Biochemist: How does a binder grip a patch of exposed hydrophobic side chains while also satisfying the charges around it? That is the problem at this site on an alphaproteobacterial NADH-dependent flavin reductase.

The target is: MSDSAIFDATSIRALRDCCSRFATGVAVITTRTPEGDHGMTLSAFMSVSLDPPLICISVDKRAKMLPRIEASEQYVVNVLPEHMRAHALHFAGRPEAGLTDLFEERYGLPVLREAAAVIVTDLVQCVTAGDHVLLVGHVRHFRHDSFARPLLWYAGEFGSLAAWANPAI

The starting nanobody is: EVQLVESGGGLVQAGGSLRLSCAASGSIEYIRRMGWYRQAPGKQRVVVASIGLLGSTDYSNSVKGRFTISRDNAKNTVYLQMNSLKPEDTAVYYCWLLGVFDKDYWGQGTQVTVSS

Here is the predicted structure of the unmutated complex.
């Protein structure tokens, strides 16, 4: 069979579709600058290290959030629970008119109310990687809600965890 | 163990220039900010300038427009270009860096003397 791993510009959509088969949660990245509080939806989050405690996000070079994090040198990862799909759309540029008063202040930074998990970081490393920048954050504070169910992202669509397949009888 | 090695100090006449450098070595993995403090005789150590990972700079008002801070992240090195030097700039200049867990590290200092 011929090798189908060769990609050109017309294959970029196919790569995105292929990568989308890796199901993820959804996060809103937040930070504070003198101009105010900012948020941006992404799914490109990963844990990196426990000692030292590091996480990473991947941000498009064109994102307005990038110069904001450059200025603040901090970011918060707000992992979304399943009921916060409207927040994911809002911070992805599809505003929801009923979504006001979204942030509370924690540790001098904006945090989304009702987030399933919150991870507050100081920026410690940046790596340019093609059209993205990897932003490595050193964890300063974190918390989570053990009862939250996640908002999922798979194949370009939002989803939820299925119920446990546990026979009642 | 972290070591900070300063260089570039010395004696210079008023109006002259010096360039300080400081290289960090040893067991430090991540450096958030780098900078310079100075301590004049009989005075407290005060900030001169600092620079963040992505190049965000802060300067004390007494040095704005005369001093320029820069860093080379690949070499873990910070530089201070000091122009239009005045006798009031005479001090021991200390390299400073901020690591993870807000731990800071200090160089041993380099003397800068500006003669009138």
């Amino acid at each position: 069979m011929s090798d189908s791993a060769i990609f050109d510009a017309t294959s970029i959509r196919a790569l995105r579709d292929c990568c989308s088969r890796f199901a993820t949660g959804v996060a809103v990245i937040t930070t504070r600058t003198p101009e105010g509080d900012h948020g941006m939806t992404l799914s490109a989050f990963m844990s990196v290290s426990l000692d030292p405690p590091l996480i990473c996000i991947s941000v498009d070079k064109r994102a307005k959030m990038l110069p904001r994090i450059e200025a603040s040198e901090q970011y918060v990862v707000n992992v979304l629970p399943e009921h916060m799909r409207a927040h994911a759309l809002h911070f992805a540029g599809r505003p929801e008119a009923g979504l006001t008063d979204l942030f509370e202040e924690r540790y001098g930074l904006p945090v989304l109310r009702e987030a399933a998990a919150v991870i507050v970081t100081d920026l410690v490393q940046c790596v340019t990687a093609g059209d993205h920048v990897l932003l490595v954050g050193h964890v300063r504070h974190f918390r989570h809600d053990s009862f939250a169910r996640p908002l999922l992202w798979y194949a370009g669509e939002f989803g939820s965890l299925a119920a446990w397949a546990n026979p009642a009888i | 163990e972290v070591q900070l090695v300063e260089s570039g100090g010395g004696l210079v006449q008023a109006g002259g220039s010096l360039r300080l450098s400081c290289a960090a070595s040893g067991s430090i993995e991540y450096i958030r900010r780098m900078g310079w403090y100075r301590q004049a005789p009989g005075k407290q150590r005060v900030v001169v300038a600092s620079i963040g990972l992505l190049g965000s700079t802060d300067y004390s008002n007494s040095v704005k427009g005369r001093f320029t801070i820069s860093r080379d992240n690949a070499k873990n090195t910070v530089y201070l270009q000091m122009n239009s030097l005045k006798p009031e700039d005479t001090a021991v200049y200390y390299c400073w860096l901020l690591g993870v867990f807000d731990k800071d590290y200090w160089g041993q200092g380099t003397q800068v003397t500006v003669s009138s």

Structural biologist: Every structure here, and every gain, loss or tie, is computed rather than measured. Numbering runs sequentially along each chain, not by an antibody scheme.

Biochemist: How would you categorise the nanobody swaps Y30->N/L53->M: affinity-enhancing, reducing or neutral?

Structural biologist: Strongly affinity-reducing, by prediction. In the starting design, Y30 in CDR1 lies against target L54, V124 and Q125, and L53 in CDR2 against the target strand from L123 to Q125. The variant has no reliable pose. Losing the aromatic ring may matter, but either swap could be responsible.

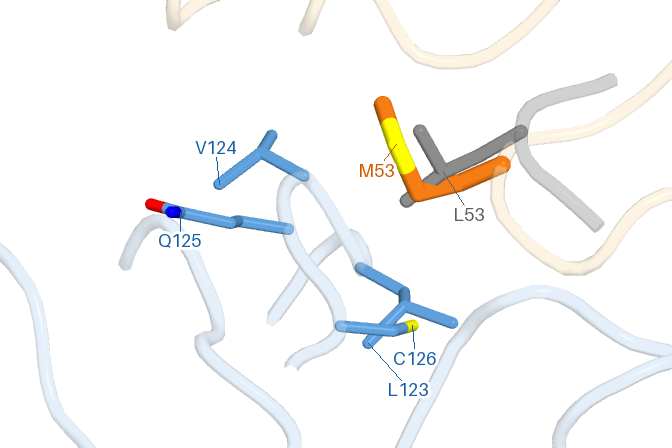
L53->M beside target L123 to C126, with the old side chain gray, the new one orange and target residues blue. These views use one predicted model apiece and draw its polar contacts as dashes; the text follows the consensus of the predictions, so the two can differ.

Biochemist: Is L53->I/F101->Y worth pursuing?

Structural biologist: Not for binding, which is predicted to be about unchanged. Binder I53 keeps the strand contacts and adds a backbone hydrogen bond to target E73. In CDR3, Y101 trades packing against target H138 for a backbone hydrogen bond to it, meets P52 and P53, and hydrogen-bonds to D51. The extra contacts bring no clear gain, so the start remains the running best.

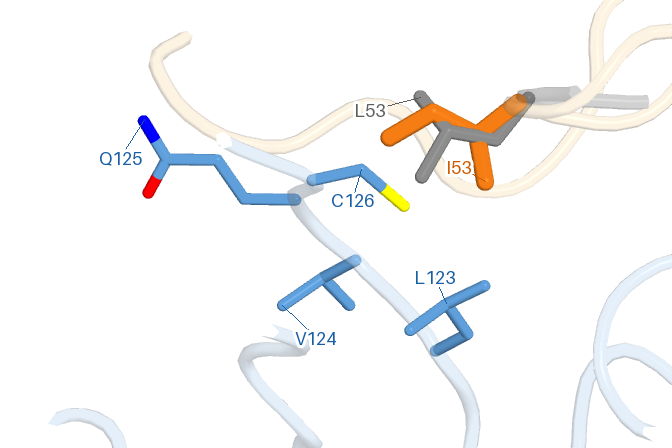
L53->I beside target L123 to C126.

Biochemist: What happens to binding with R32->K/R33->K?

Structural biologist: It is predicted to drop sharply. These CDR1 arginines form salt bridges, R32 with target D122 and R33 with target E73. The lysine design cannot be placed with confidence, which suggests that positive charge alone is insufficient at one position or both.

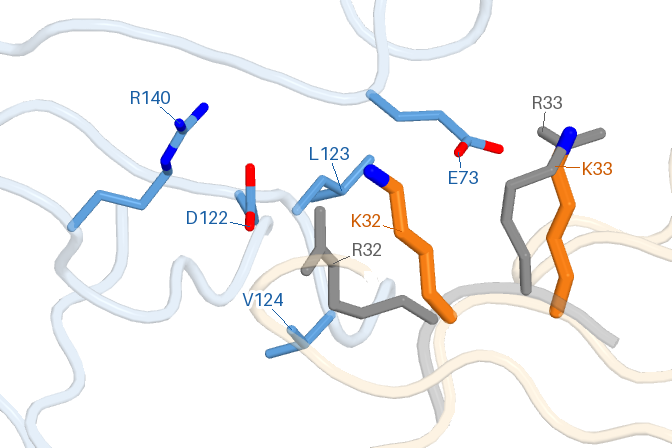
R32->K/R33->K with target E73, D122, V124 and R140.

Biochemist: Would E29->Q/R32->Q mature affinity?

Structural biologist: No, it erodes predicted affinity severely, leaving no dependable pose. Binder E29 only grazes target P52, whereas R32 rests on target D122 and V124. Glutamine cannot form the salt bridge, making position 32 the likelier cause.

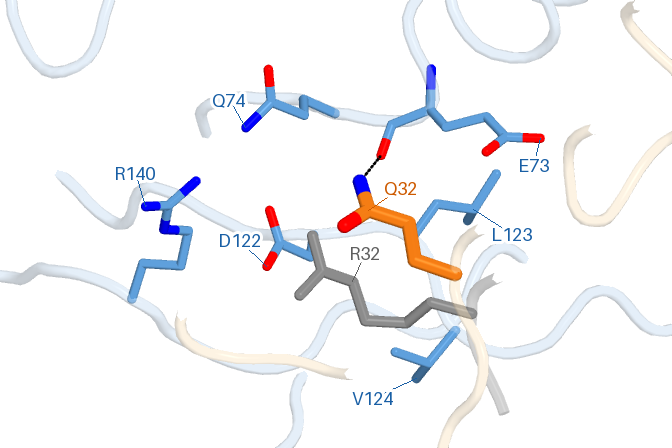
R32->Q with target D122, V124 and R140.

Biochemist: What consequence does I31->F have?

Structural biologist: Modelled binding becomes weaker, and the pose uncertain. I31 in CDR1 scarcely reaches target V124, so its contacts explain little. Perhaps the larger ring disturbs the loop.

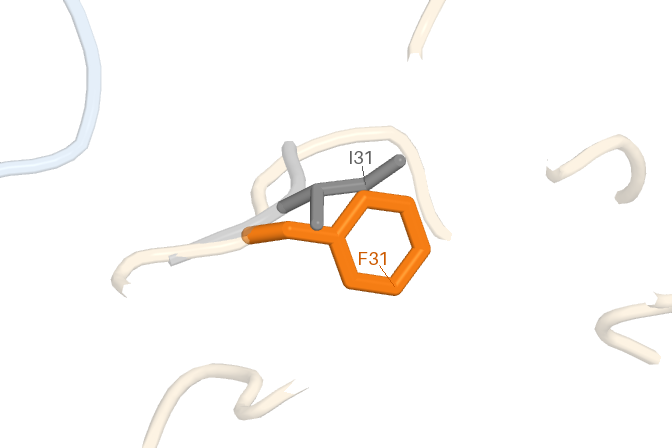
I31->F, with no target residue near enough to draw.

Biochemist: Which category fits E29->S/V100->I?

Structural biologist: Roughly affinity-neutral, as computed. Binder S29 makes no lasting contact, while I100 in CDR3 keeps valine's contact with target H138 and also reaches P52. The running best is still the start.

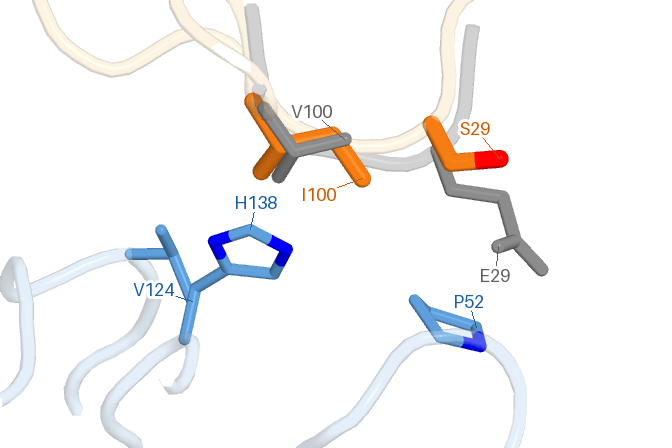
E29->S/V100->I with target P52, V124 and H138.

Biochemist: Is L53->V/V100->I worth pursuing?

Structural biologist: Yes, it is predicted to bind better and becomes the running best. Binder V53 retains target L123, V124 and Q125 and adds C126, while I100 touches target P52 and V124 as well as H138. Compact valine may seat better against the strand. V100->I also appears in the previous, neutral design, which points toward position 53, but neither swap is isolated.

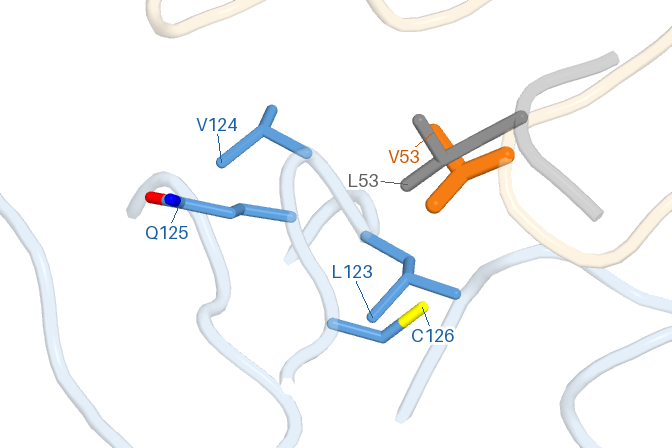
L53->V beside target L123 to C126.

Biochemist: What happens on adding L54->F in the binder's CDR2?

Structural biologist: Binding is expected to go down. Leucine sits between a target helix and strand, touching E70, L123 and C126. Phenylalanine gains target L66 and V133 but loses L123, and binder I100 leaves target V124. The ring may nudge the binder out of position.

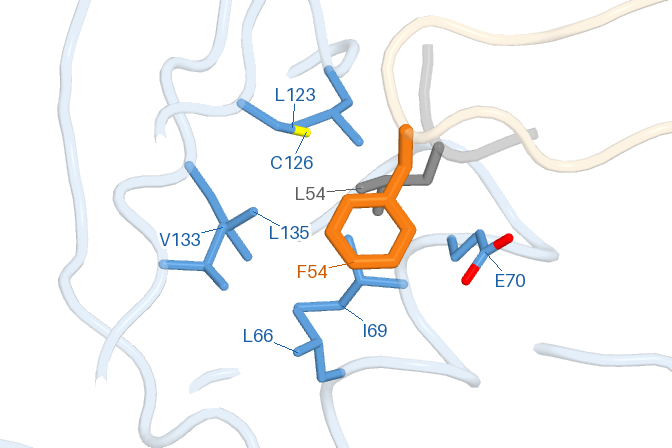
Binder L54->F among target L66, E70, L123, C126 and V133.

Biochemist: Would Y30->I count as affinity-maturing?

Structural biologist: No, computed affinity falls steeply. In the running best, Y30 covers target P52, L54 and V124. With isoleucine, no convincing complex emerges. This patch seems to need something beyond hydrophobicity, perhaps the ring's breadth and reach.

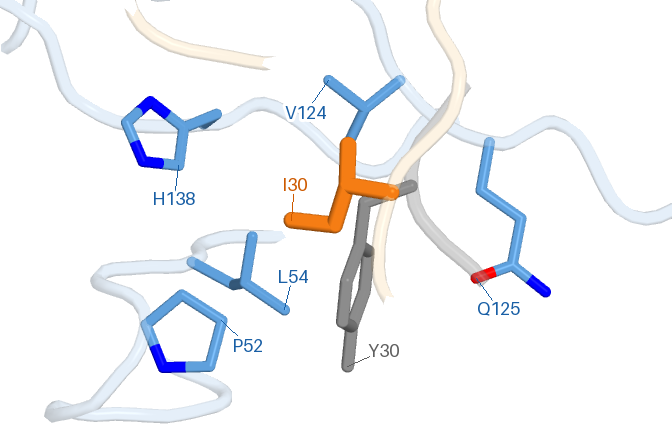
Y30->I with target P52, L54 and V124.

Biochemist: What does E29->Y do to binding?

Structural biologist: Essentially nothing, in the prediction. Neither side chain holds a steady contact with the target. Binder I100 loses target V124 without evident cost, and the swap is not kept.

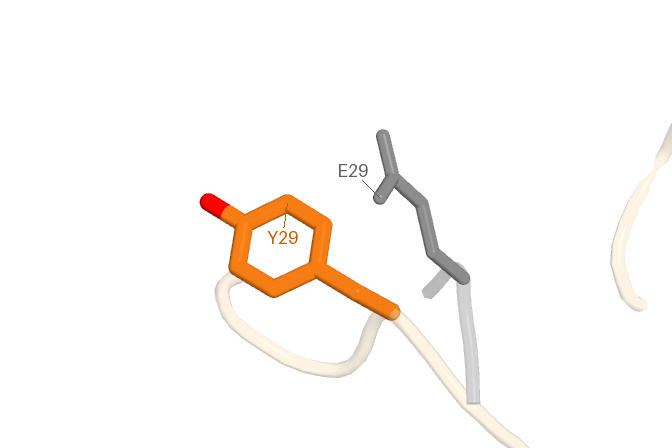
E29->Y, with no target residue near enough to draw.

Biochemist: How would you classify V53->Y/D102->W?

Structural biologist: As heavily affinity-reducing in the model, with no trustworthy pose. Tyrosine may crowd the target strand where binder V53 fits, and tryptophan removes the salt bridge from D102 in CDR3 to target R140. Their effects cannot be separated.

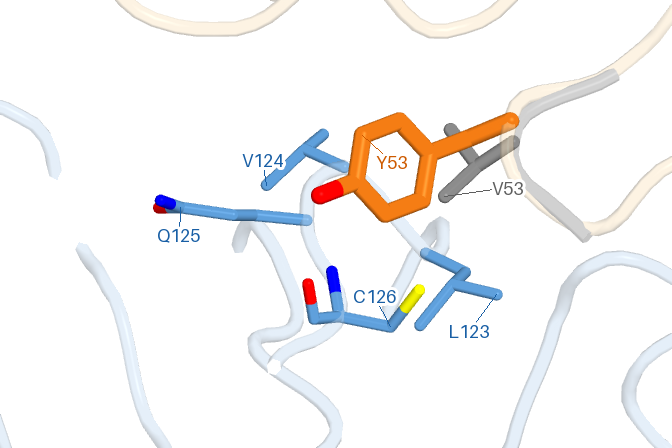
V53->Y laid onto the earlier design's pose, beside target L123 to C126.

Biochemist: Is the S56->H/F101->R design worth taking further?

Structural biologist: Yes, predicted binding improves, and both swaps join the running best. In CDR2, S56 touches target E70, and histidine extends along that helix to A71. Binder R101 gives up phenylalanine's packing against target H138 for a salt bridge with D51. Either change could supply the gain.

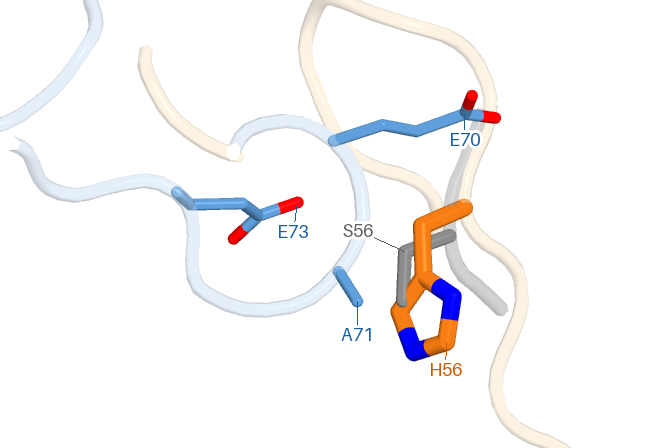
S56->H with target E70, A71 and E73.

Biochemist: What happens to binding with E29->L?

Structural biologist: It is predicted to go up, making this the running best. Binder E29 brushes target P52, and leucine has no stable contact. Elsewhere, binder L54 gains target I69, while binder Y30 loses target Q125. These contacts don't explain the improvement.

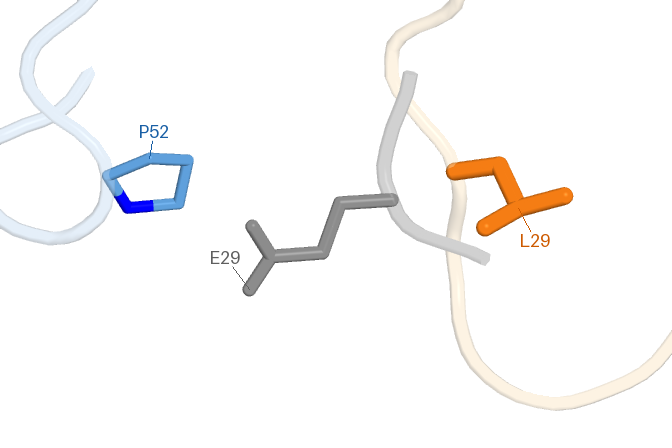
E29->L near target P52.

Biochemist: Would R32->L be an affinity-maturing swap?

Structural biologist: No, it greatly erodes modelled affinity, and the binder finds no reliable placement. Leucine could in principle suit target V124, but cannot pair with D122. Arginine appears valuable here despite the like charge of target R140 nearby.

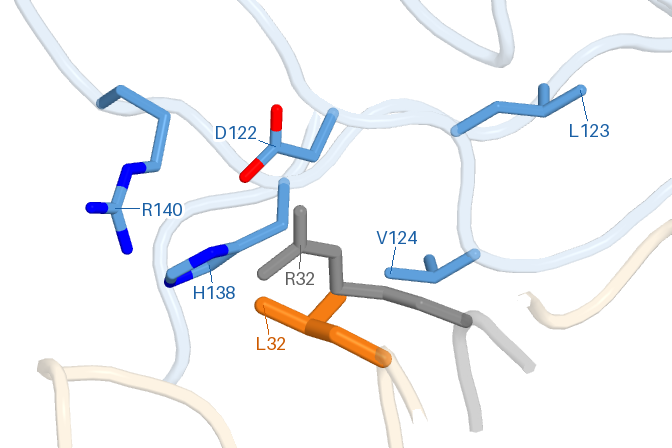
R32->L with target D122, V124 and R140.

Biochemist: What consequence does R32->T have?

Structural biologist: Predicted binding becomes much weaker. Threonine only skims target L123 and V124, and the salt bridge to D122 is gone. A short, neutral side chain apparently replaces neither arginine's reach nor its charge.

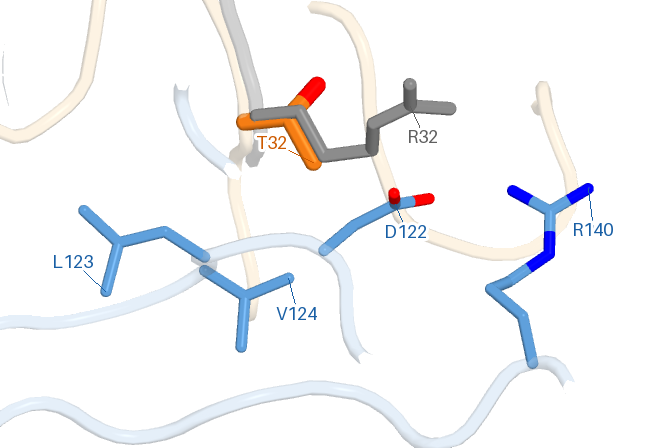
R32->T with target D122, L123, V124 and R140.

Biochemist: Which design is best overall?

Structural biologist: The one carrying E29->L/L53->V/S56->H/V100->I/F101->R. It is predicted to bind far better than the start, with moderate confidence in its interface.

Its sequence is: EVQLVESGGGLVQAGGSLRLSCAASGSILYIRRMGWYRQAPGKQRVVVASIGVLGHTDYSNSVKGRFTISRDNAKNTVYLQMNSLKPEDTAVYYCWLLGIRDKDYWGQGTQVTVSS

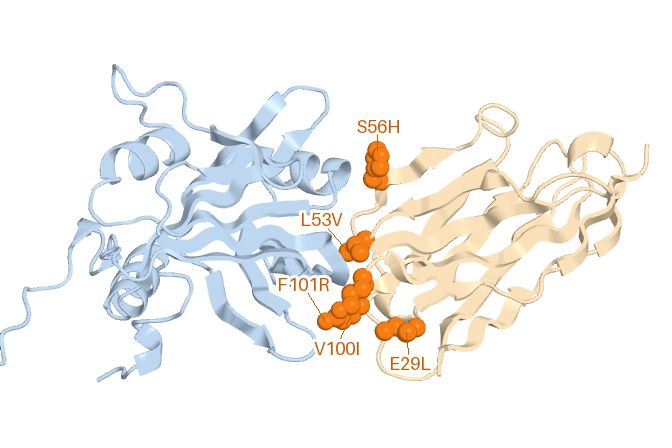
The final complex, with the target pale blue, the binder pale orange and side chains that differ from the start as orange spheres.

Biochemist: So what does this target want from a binder?

Structural biologist: The predictions favor fitted hydrophobic packing over the target strand from L123 to C126, flanked by salt bridges. On the binder, that means aromatic Y30, compact V53 and aliphatic L54, with I100 against target H138 and H56 against target E70. Binder R32, R33 and D102 pair with target D122, E73 and R140, respectively.

The case is firmest for binder Y30 and R32, where single swaps are very costly. V53, H56, I100 and R101 arrive in paired swaps, and the R101 salt bridge is not among the final design's contacts. Leucine is favored at binder position 29 for unclear reasons.

The predictions argue against replacing binder R32, removing the ring at 30, or putting phenylalanine at 31 or 54. More tentatively, they disfavor a bulky ring at 53 and giving up R33 or D102.